# Fitting a minibinder to a ferredoxin surface

The target is a 4Fe-4S ferredoxin-type domain-containing protein from Thermococci, and the sequence shown may be one domain of it. Its binding site is made mostly of loops and short helices, rich in glycine, cysteine and proline.

Target sequence: MTTLLFLMKIKYSEGREMKKIKVLVNEDKCYLCGGCAGVCPALAIRVSSSWQFFEDKCISCMICIKACPVGALSYEEVAQ

The starting binder, a helical protein of 76 residues: SRYEEIWERNVLRLLDNTDRVRSGRATIEEARRLLADMRRARREVADDDDEDVREKGLNFVNHARVMLLLVRAQQQ

Predicted starting complex, target first:
Amino acid sequence: MTTLLFLMKIKYSEGREMKKIKVLVNEDKCYLCGGCAGVCPALAIRVSSSWQFFEDKCISCMICIKACPVGALSYEEVAQ
Amino acid sequence: SRYEEIWERNVLRLLDNTDRVRSGRATIEEARRLLADMRRARREVADDDDEDVREKGLNFVNHARVMLLLVRAQQQ
Repeated sequence: MTTLLFLMKIKYSEGREMKKIKVLVNEDKCYLCGGCAGVCPALAIRVSSSWQFFEDKCISCMICIKACPVGALSYEEVAQ
Repeated sequence: SRYEEIWERNVLRLLDNTDRVRSGRATIEEARRLLADMRRARREVADDDDEDVREKGLNFVNHARVMLLLVRAQQQ
């Protein structure tokens, strides 16, 4: 099973949506542990002394939101 | 690619354990095992030429450390 097929399965198992998203962080909850960056298949998140998001790389899979143990991540839909 | 291989081996495990932590179902033993597994995964890539690969390994370990902290707090 290829990585691409895995990504499609995640997207479909959460209800199919083809919309582009922007991931948001609640800095008050975030531990800067980097788990969201670790699970991101598209390198759309980098965590160092701050949390960074690269919207142009994001494939809207929402894996990062599932990976946050404190629920610090959310999303909003953006115009396509 | 090597990043995809490391990612595929570890991401589902991490997501399952995160779900268990967020729902209060995780045990200290599960969290300790996750940390040990992530440390092993990081060791596999610690000397990789690709900085992104090295960083992913560190990300997995640091996440597992936070998970253990949270589980301990839930059970204390």

Two stretches of the target, Tyr31 to Val47 and Ile63 to Gly71, meet the binder's first and third helices. All structures here are predicted, and every outcome is computed from their interfaces rather than measured. Each candidate makes one swap in the running best and replaces it only by ranking higher.

## Helix 1 and the patch around target Pro69

The first candidate, Glu8Ala in helix 1, ranks about level with the starting design. Glutamate touches target Thr3 and hydrogen bonds to its backbone, while alanine rests against target Leu4. That bond seems to matter little here, and the swap is not kept.

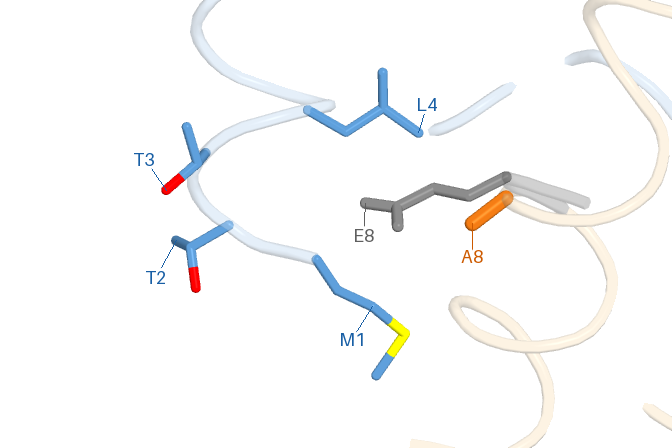
Glu8Ala beside target Met1 through Leu4, with the old side chain gray, the new one orange and target residues blue. These views use one predicted model apiece and draw its polar contacts as dashes; only those that persist from model to model count as bonds in the text.

Leu14Phe, further along helix 1, ranks lower. Leucine touches both Val39 and Ala67 on the target, but phenylalanine keeps only Val39. The rigid ring may fit poorly, and a new hydrogen bond from binder Tyr3 to the backbone of target Pro41 does not compensate.

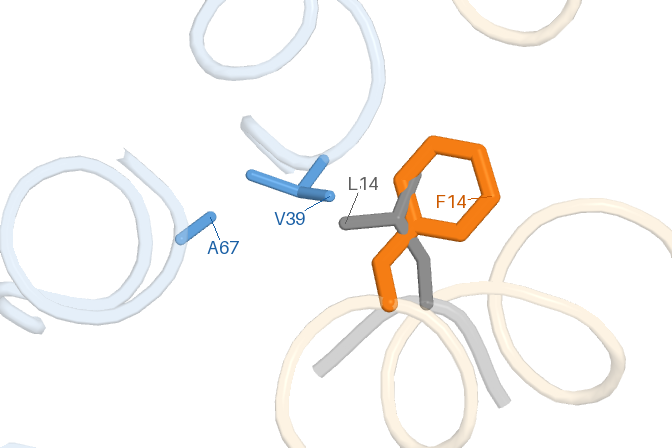
Leu14Phe with target Val39 and Ala67.

In helix 3, Leu70Phe is computed to be unfavorable. Leucine lies across target Pro69 and Val70, whereas the ring meets only Val70, so the larger side chain appears to cover this nonpolar patch less well.

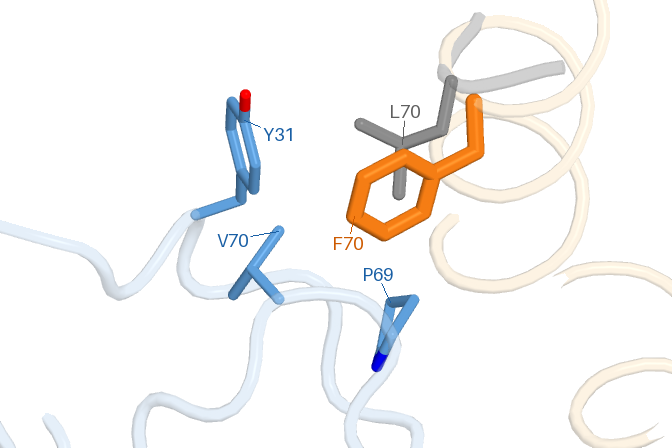
Leu70Phe with target Tyr31, Pro69 and Val70.

Arg22Leu, near the end of helix 1, ranks worse than the start. Both side chains touch target Pro69, but only arginine can donate a hydrogen bond to the backbone of target Cys68. Losing that bond is the likely cost.

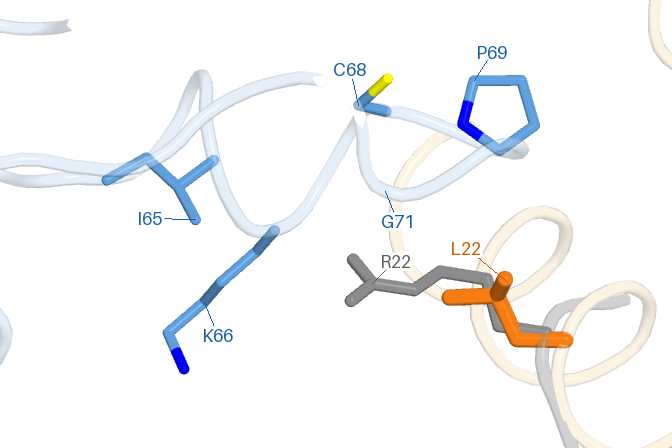
Arg22Leu near target Lys66, Cys68 and Pro69.

## The backbone at target Gly38

Phe60Tyr in helix 3 ranks higher and becomes the running best. The ring stays against target Gly38 and now also hydrogen bonds to its backbone. Having no side chain, glycine leaves its backbone accessible, which plausibly suits tyrosine's hydroxyl. Elsewhere, binder Trp7 gains contact with target Leu5 and Met8, and binder Val11 with that same methionine, which may contribute too.

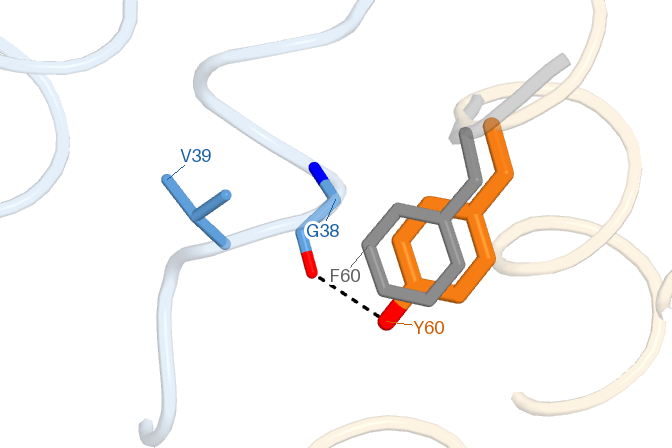
Phe60Tyr with target Gly38 and Val39.

## Along the face of helix 1

With Tyr60 in place, Glu8Ala ranks lower. In this model glutamate hydrogen bonds to target Thr2 and touches Leu4, while alanine finds no lasting partner. Helix 1 also loses contacts with target Met8 and Tyr12. Together these losses may outweigh a new backbone hydrogen bond between binder His63 and target Cys33.

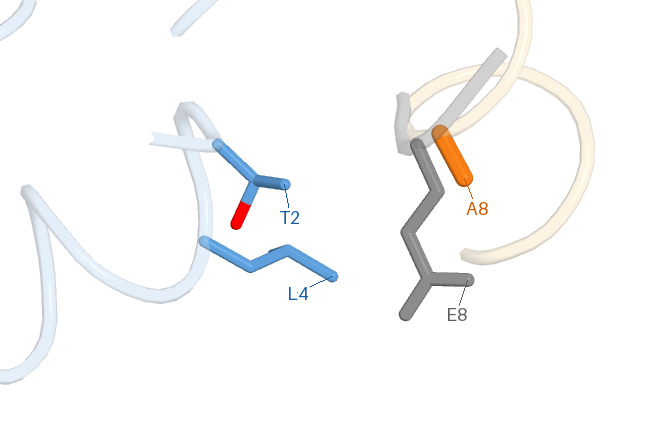
Glu8Ala with target Thr2 and Leu4.

Leu14Phe on the same running best ranks far worse. Either residue touches target Val39, so the local contacts explain little. Binder Val11 and Leu12 both lose target Met8, suggesting that the bulky ring disturbs how the helix sits.

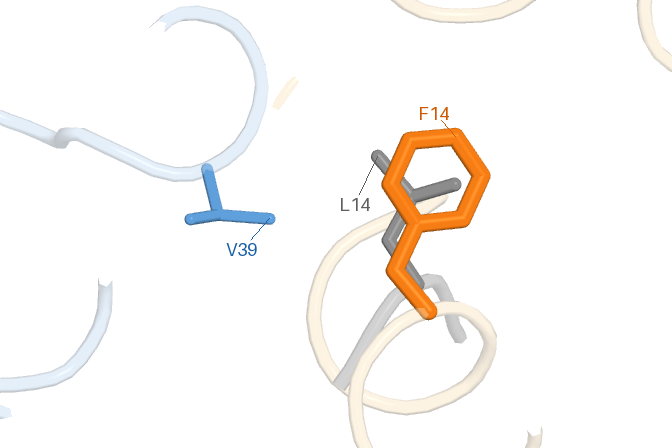
Leu14Phe beside target Val39.

Next door, Leu15Ser is computed to be strongly unfavorable. Leucine nestles among target Tyr12, Ile63, Lys66 and Ala67, and small, polar serine holds none of them. Binder contacts with target Leu5 and Met8 also disappear. Leu15 looks like a hydrophobic anchor, and it stays.

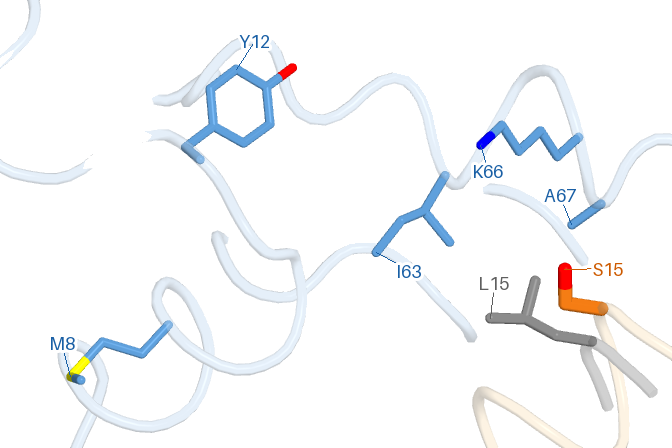
Leu15Ser with target Met8, Tyr12, Ile63, Lys66 and Ala67.

## Helix 3 against the glycine-rich stretch

His63Leu ranks better, joining Tyr60 in the running best. Both histidine and leucine sit against target Gly35 and Pro69, and helix 1 actually loses contacts with target Leu5 and Met8. The contacts alone do not explain the gain, but leucine may suit this nonpolar spot because it has no polar atoms to strip of water.

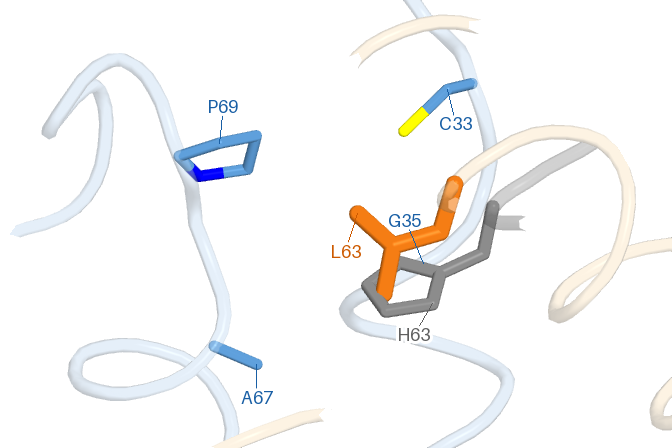
His63Leu with target Cys33, Gly35, Ala67 and Pro69.

The neighboring swap Asn62Ile ranks far lower. Isoleucine keeps asparagine's contact with target Cys33, but binder Val66 loses its own, while binder Lys56 gains one with target Gly38. Isoleucine branches close to the backbone and may shift the local fit, though the size of the drop is hard to explain.

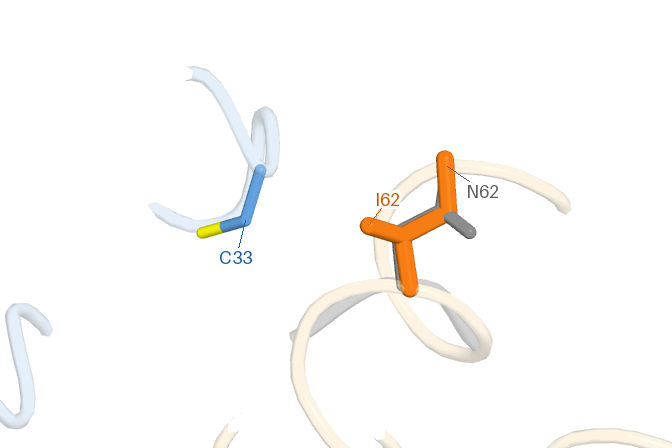
Asn62Ile beside target Cys33.

One turn earlier, Asn59Ile is computed to be highly unfavorable. Asparagine lies over target Gly34 and Gly38 and hydrogen bonds to the latter's backbone. Isoleucine merely touches Gly38. Binder Lys56 also loses its bond to the backbone of target Cys40, and binder Asn62 and Val66 let go of target Cys33. A branched, nonpolar side chain seems ill suited to this exposed backbone.

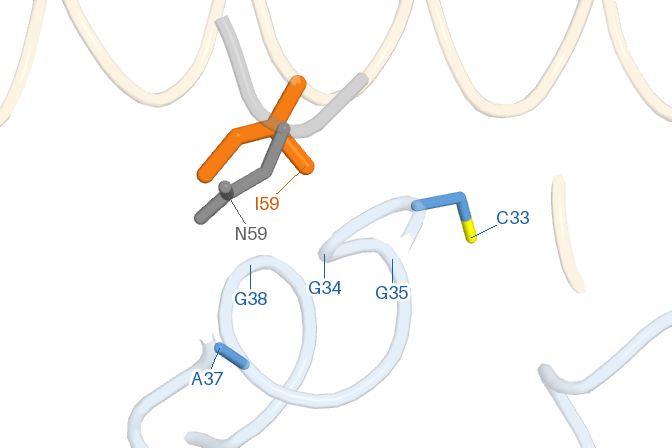
Asn59Ile with target Cys33, Gly34, Gly35, Ala37 and Gly38.

Asn59His leaves the ranking essentially unchanged, so asparagine stays. Histidine lacks the hydrogen bond but covers target Gly34, Ala37 and Gly38, and binder Leu63 picks up target Cys33. The bond appears dispensable when a polar side chain still spans both glycines.

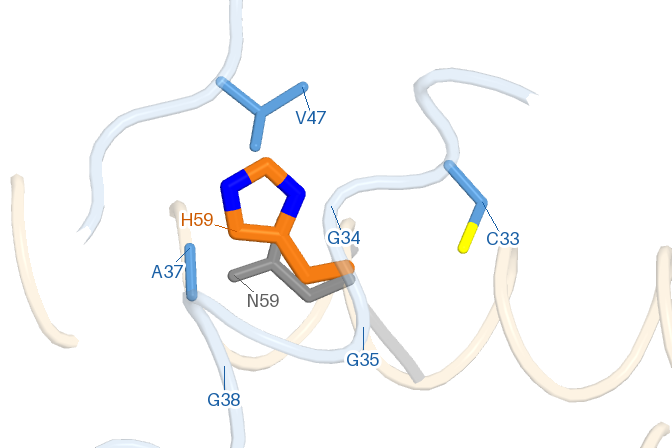
Asn59His near target Gly34, Ala37, Gly38 and Val47.

## The target's N-terminus and its Gly38–Val39 patch

Back on helix 1, Glu8Asp ranks about the same and is not adopted. The shorter acid trades contact with target Leu4 for a faint brush against Thr3. A salt bridge appears between binder Glu55 and target Arg46, with no evident net benefit.

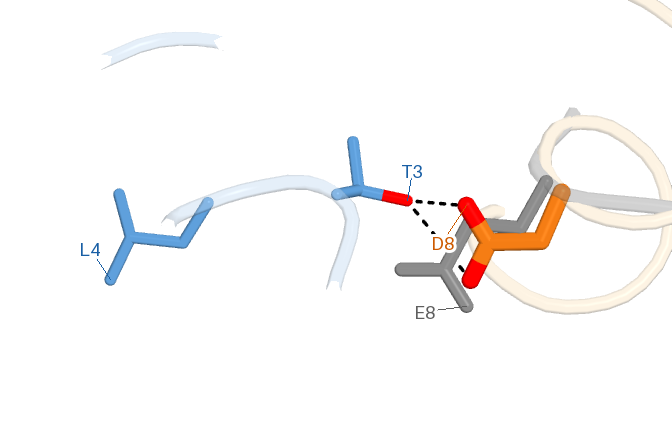
Glu8Asp with target Thr3 and Leu4.

Asn59Gln in helix 3 roughly ties with the running best, which stands. The longer amide preserves the hydrogen bond to target Gly38 and both glycine contacts, and adds target Ala37. As with histidine, the extra reach brings no clear gain.

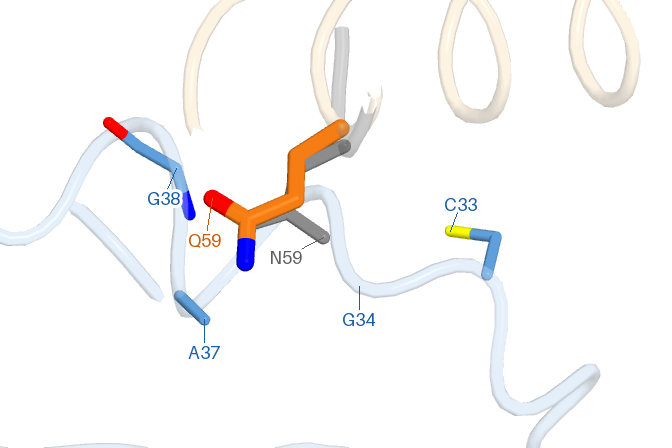
Asn59Gln with target Cys33, Gly34, Ala37 and Gly38.

Val11Ala in helix 1 ranks worse. Valine presses against target Val39, while alanine makes no consistent contact. Binder Trp7 also loses its hydrogen bond to that residue's backbone, so the valine may help position its neighbor.

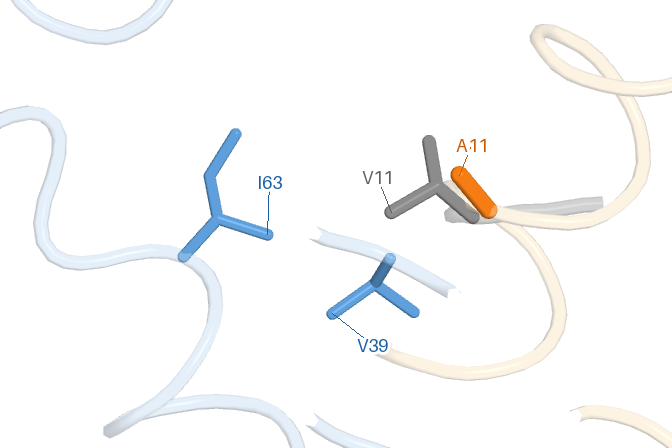
Val11Ala with target Val39 and Ile63.

In the loop after helix 1, Arg25Lys is computed to be about neutral and is set aside. Neither residue engages the target steadily and the positive charge is preserved, which fits the lack of change.

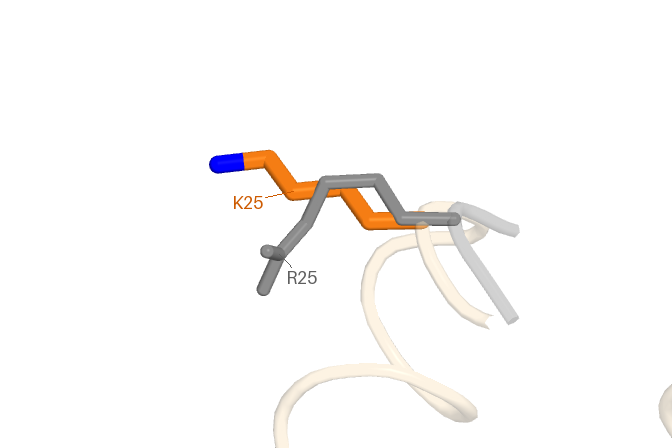
Arg25Lys, with no target residue near enough to be drawn.

Leu14His in helix 1 ranks lower. Both residues only graze target Val39. Binder Tyr3 even gains a hydrogen bond to the backbone of target Cys40, and binder Lys56 a contact with target Gly38, so the contacts do not explain the result. Taken with phenylalanine, it suggests that rings suit this position less well than leucine.

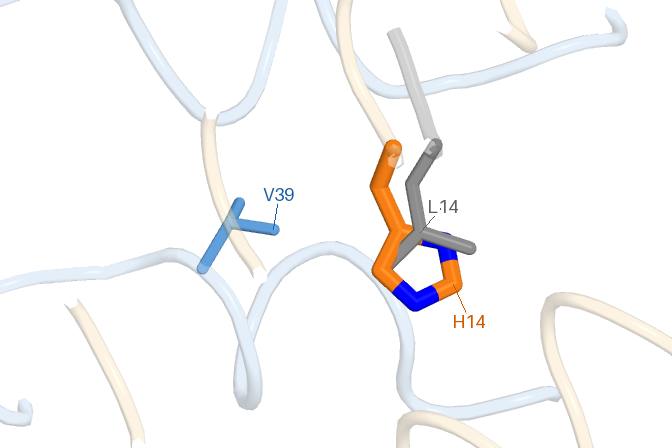
Leu14His beside target Val39.

On helix 3, Tyr60Thr is computed to be unfavorable. Threonine still touches target Gly38, as binder Lys56 now does, but the hydrogen bond from position 60 is gone. A hydroxyl probably needs tyrosine's length to reach the backbone.

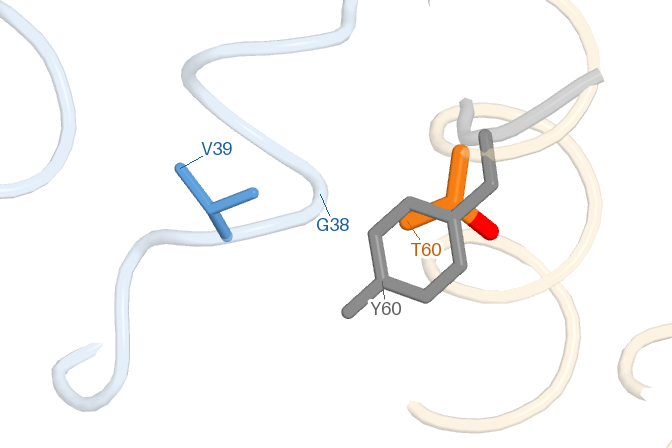
Tyr60Thr with target Gly38 and Val39.

Glu8Ala, now made alongside Tyr60 and Leu63, ranks higher and is carried forward. Glutamate's contact with target Leu4 is lost and nothing replaces it, so the contacts offer no explanation. Alanine favors helices, but the same swap is neutral in the starting design and unfavorable with Tyr60 alone, so any benefit seems to depend on the surrounding sequence.

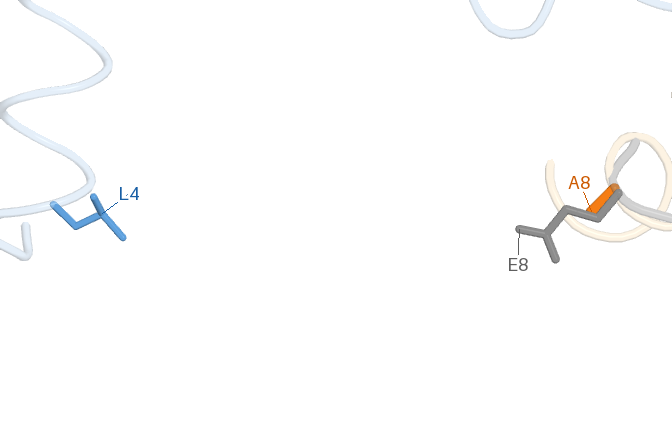
Glu8Ala beside target Leu4.

## The whole interface

The best design overall combines Glu8Ala, Phe60Tyr and His63Leu. It ranks far higher than the start, and its interface is predicted with confidence.

Final sequence: SRYEEIWARNVLRLLDNTDRVRSGRATIEEARRLLADMRRARREVADDDDEDVREKGLNYVNLARVMLLLVRAQQQ

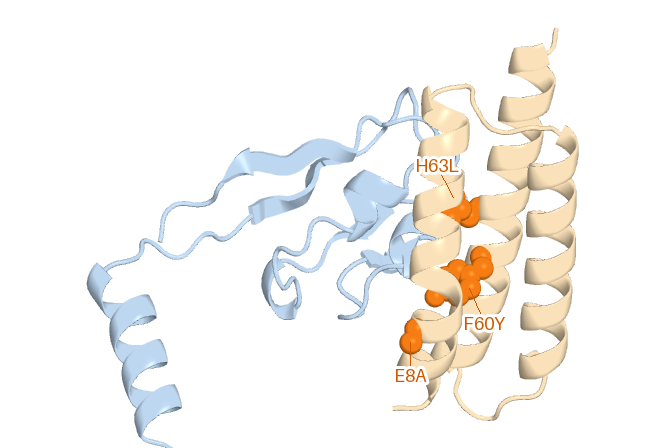
The final complex, with the target pale blue, the binder pale orange and side chains that differ from the start as orange spheres.

The predictions favor a binder that covers this target's small nonpolar patches and offers hydrogen bonds to its exposed backbone. On helix 1, that means Trp7 and Val11 against target Val39, and Leu15 against target Ile63, Lys66 and Ala67. Binder Thr18 bonds to the backbone of target Ala67. Arginine is preferred to leucine at binder position 22, although its hydrogen bond is absent from the final model.

On helix 3, the predictions favor a long hydrogen bond donor, tyrosine, at position 60, and a polar residue spanning target Gly34 and Gly38 at position 59, where asparagine, glutamine and histidine do about equally well. Binder Lys56 supplies further bonds to the target backbone. Leucine is preferred at binder positions 63 and 70, both against target Pro69.

The binder swaps to avoid are rings at 14 or 70, isoleucine at 59 or 62, and smaller side chains at 11, 15 or 60. Alanine at position 8 is favored only in the design that already carries Tyr60 and Leu63, so such a peripheral swap is best judged in the sequence where it will be used.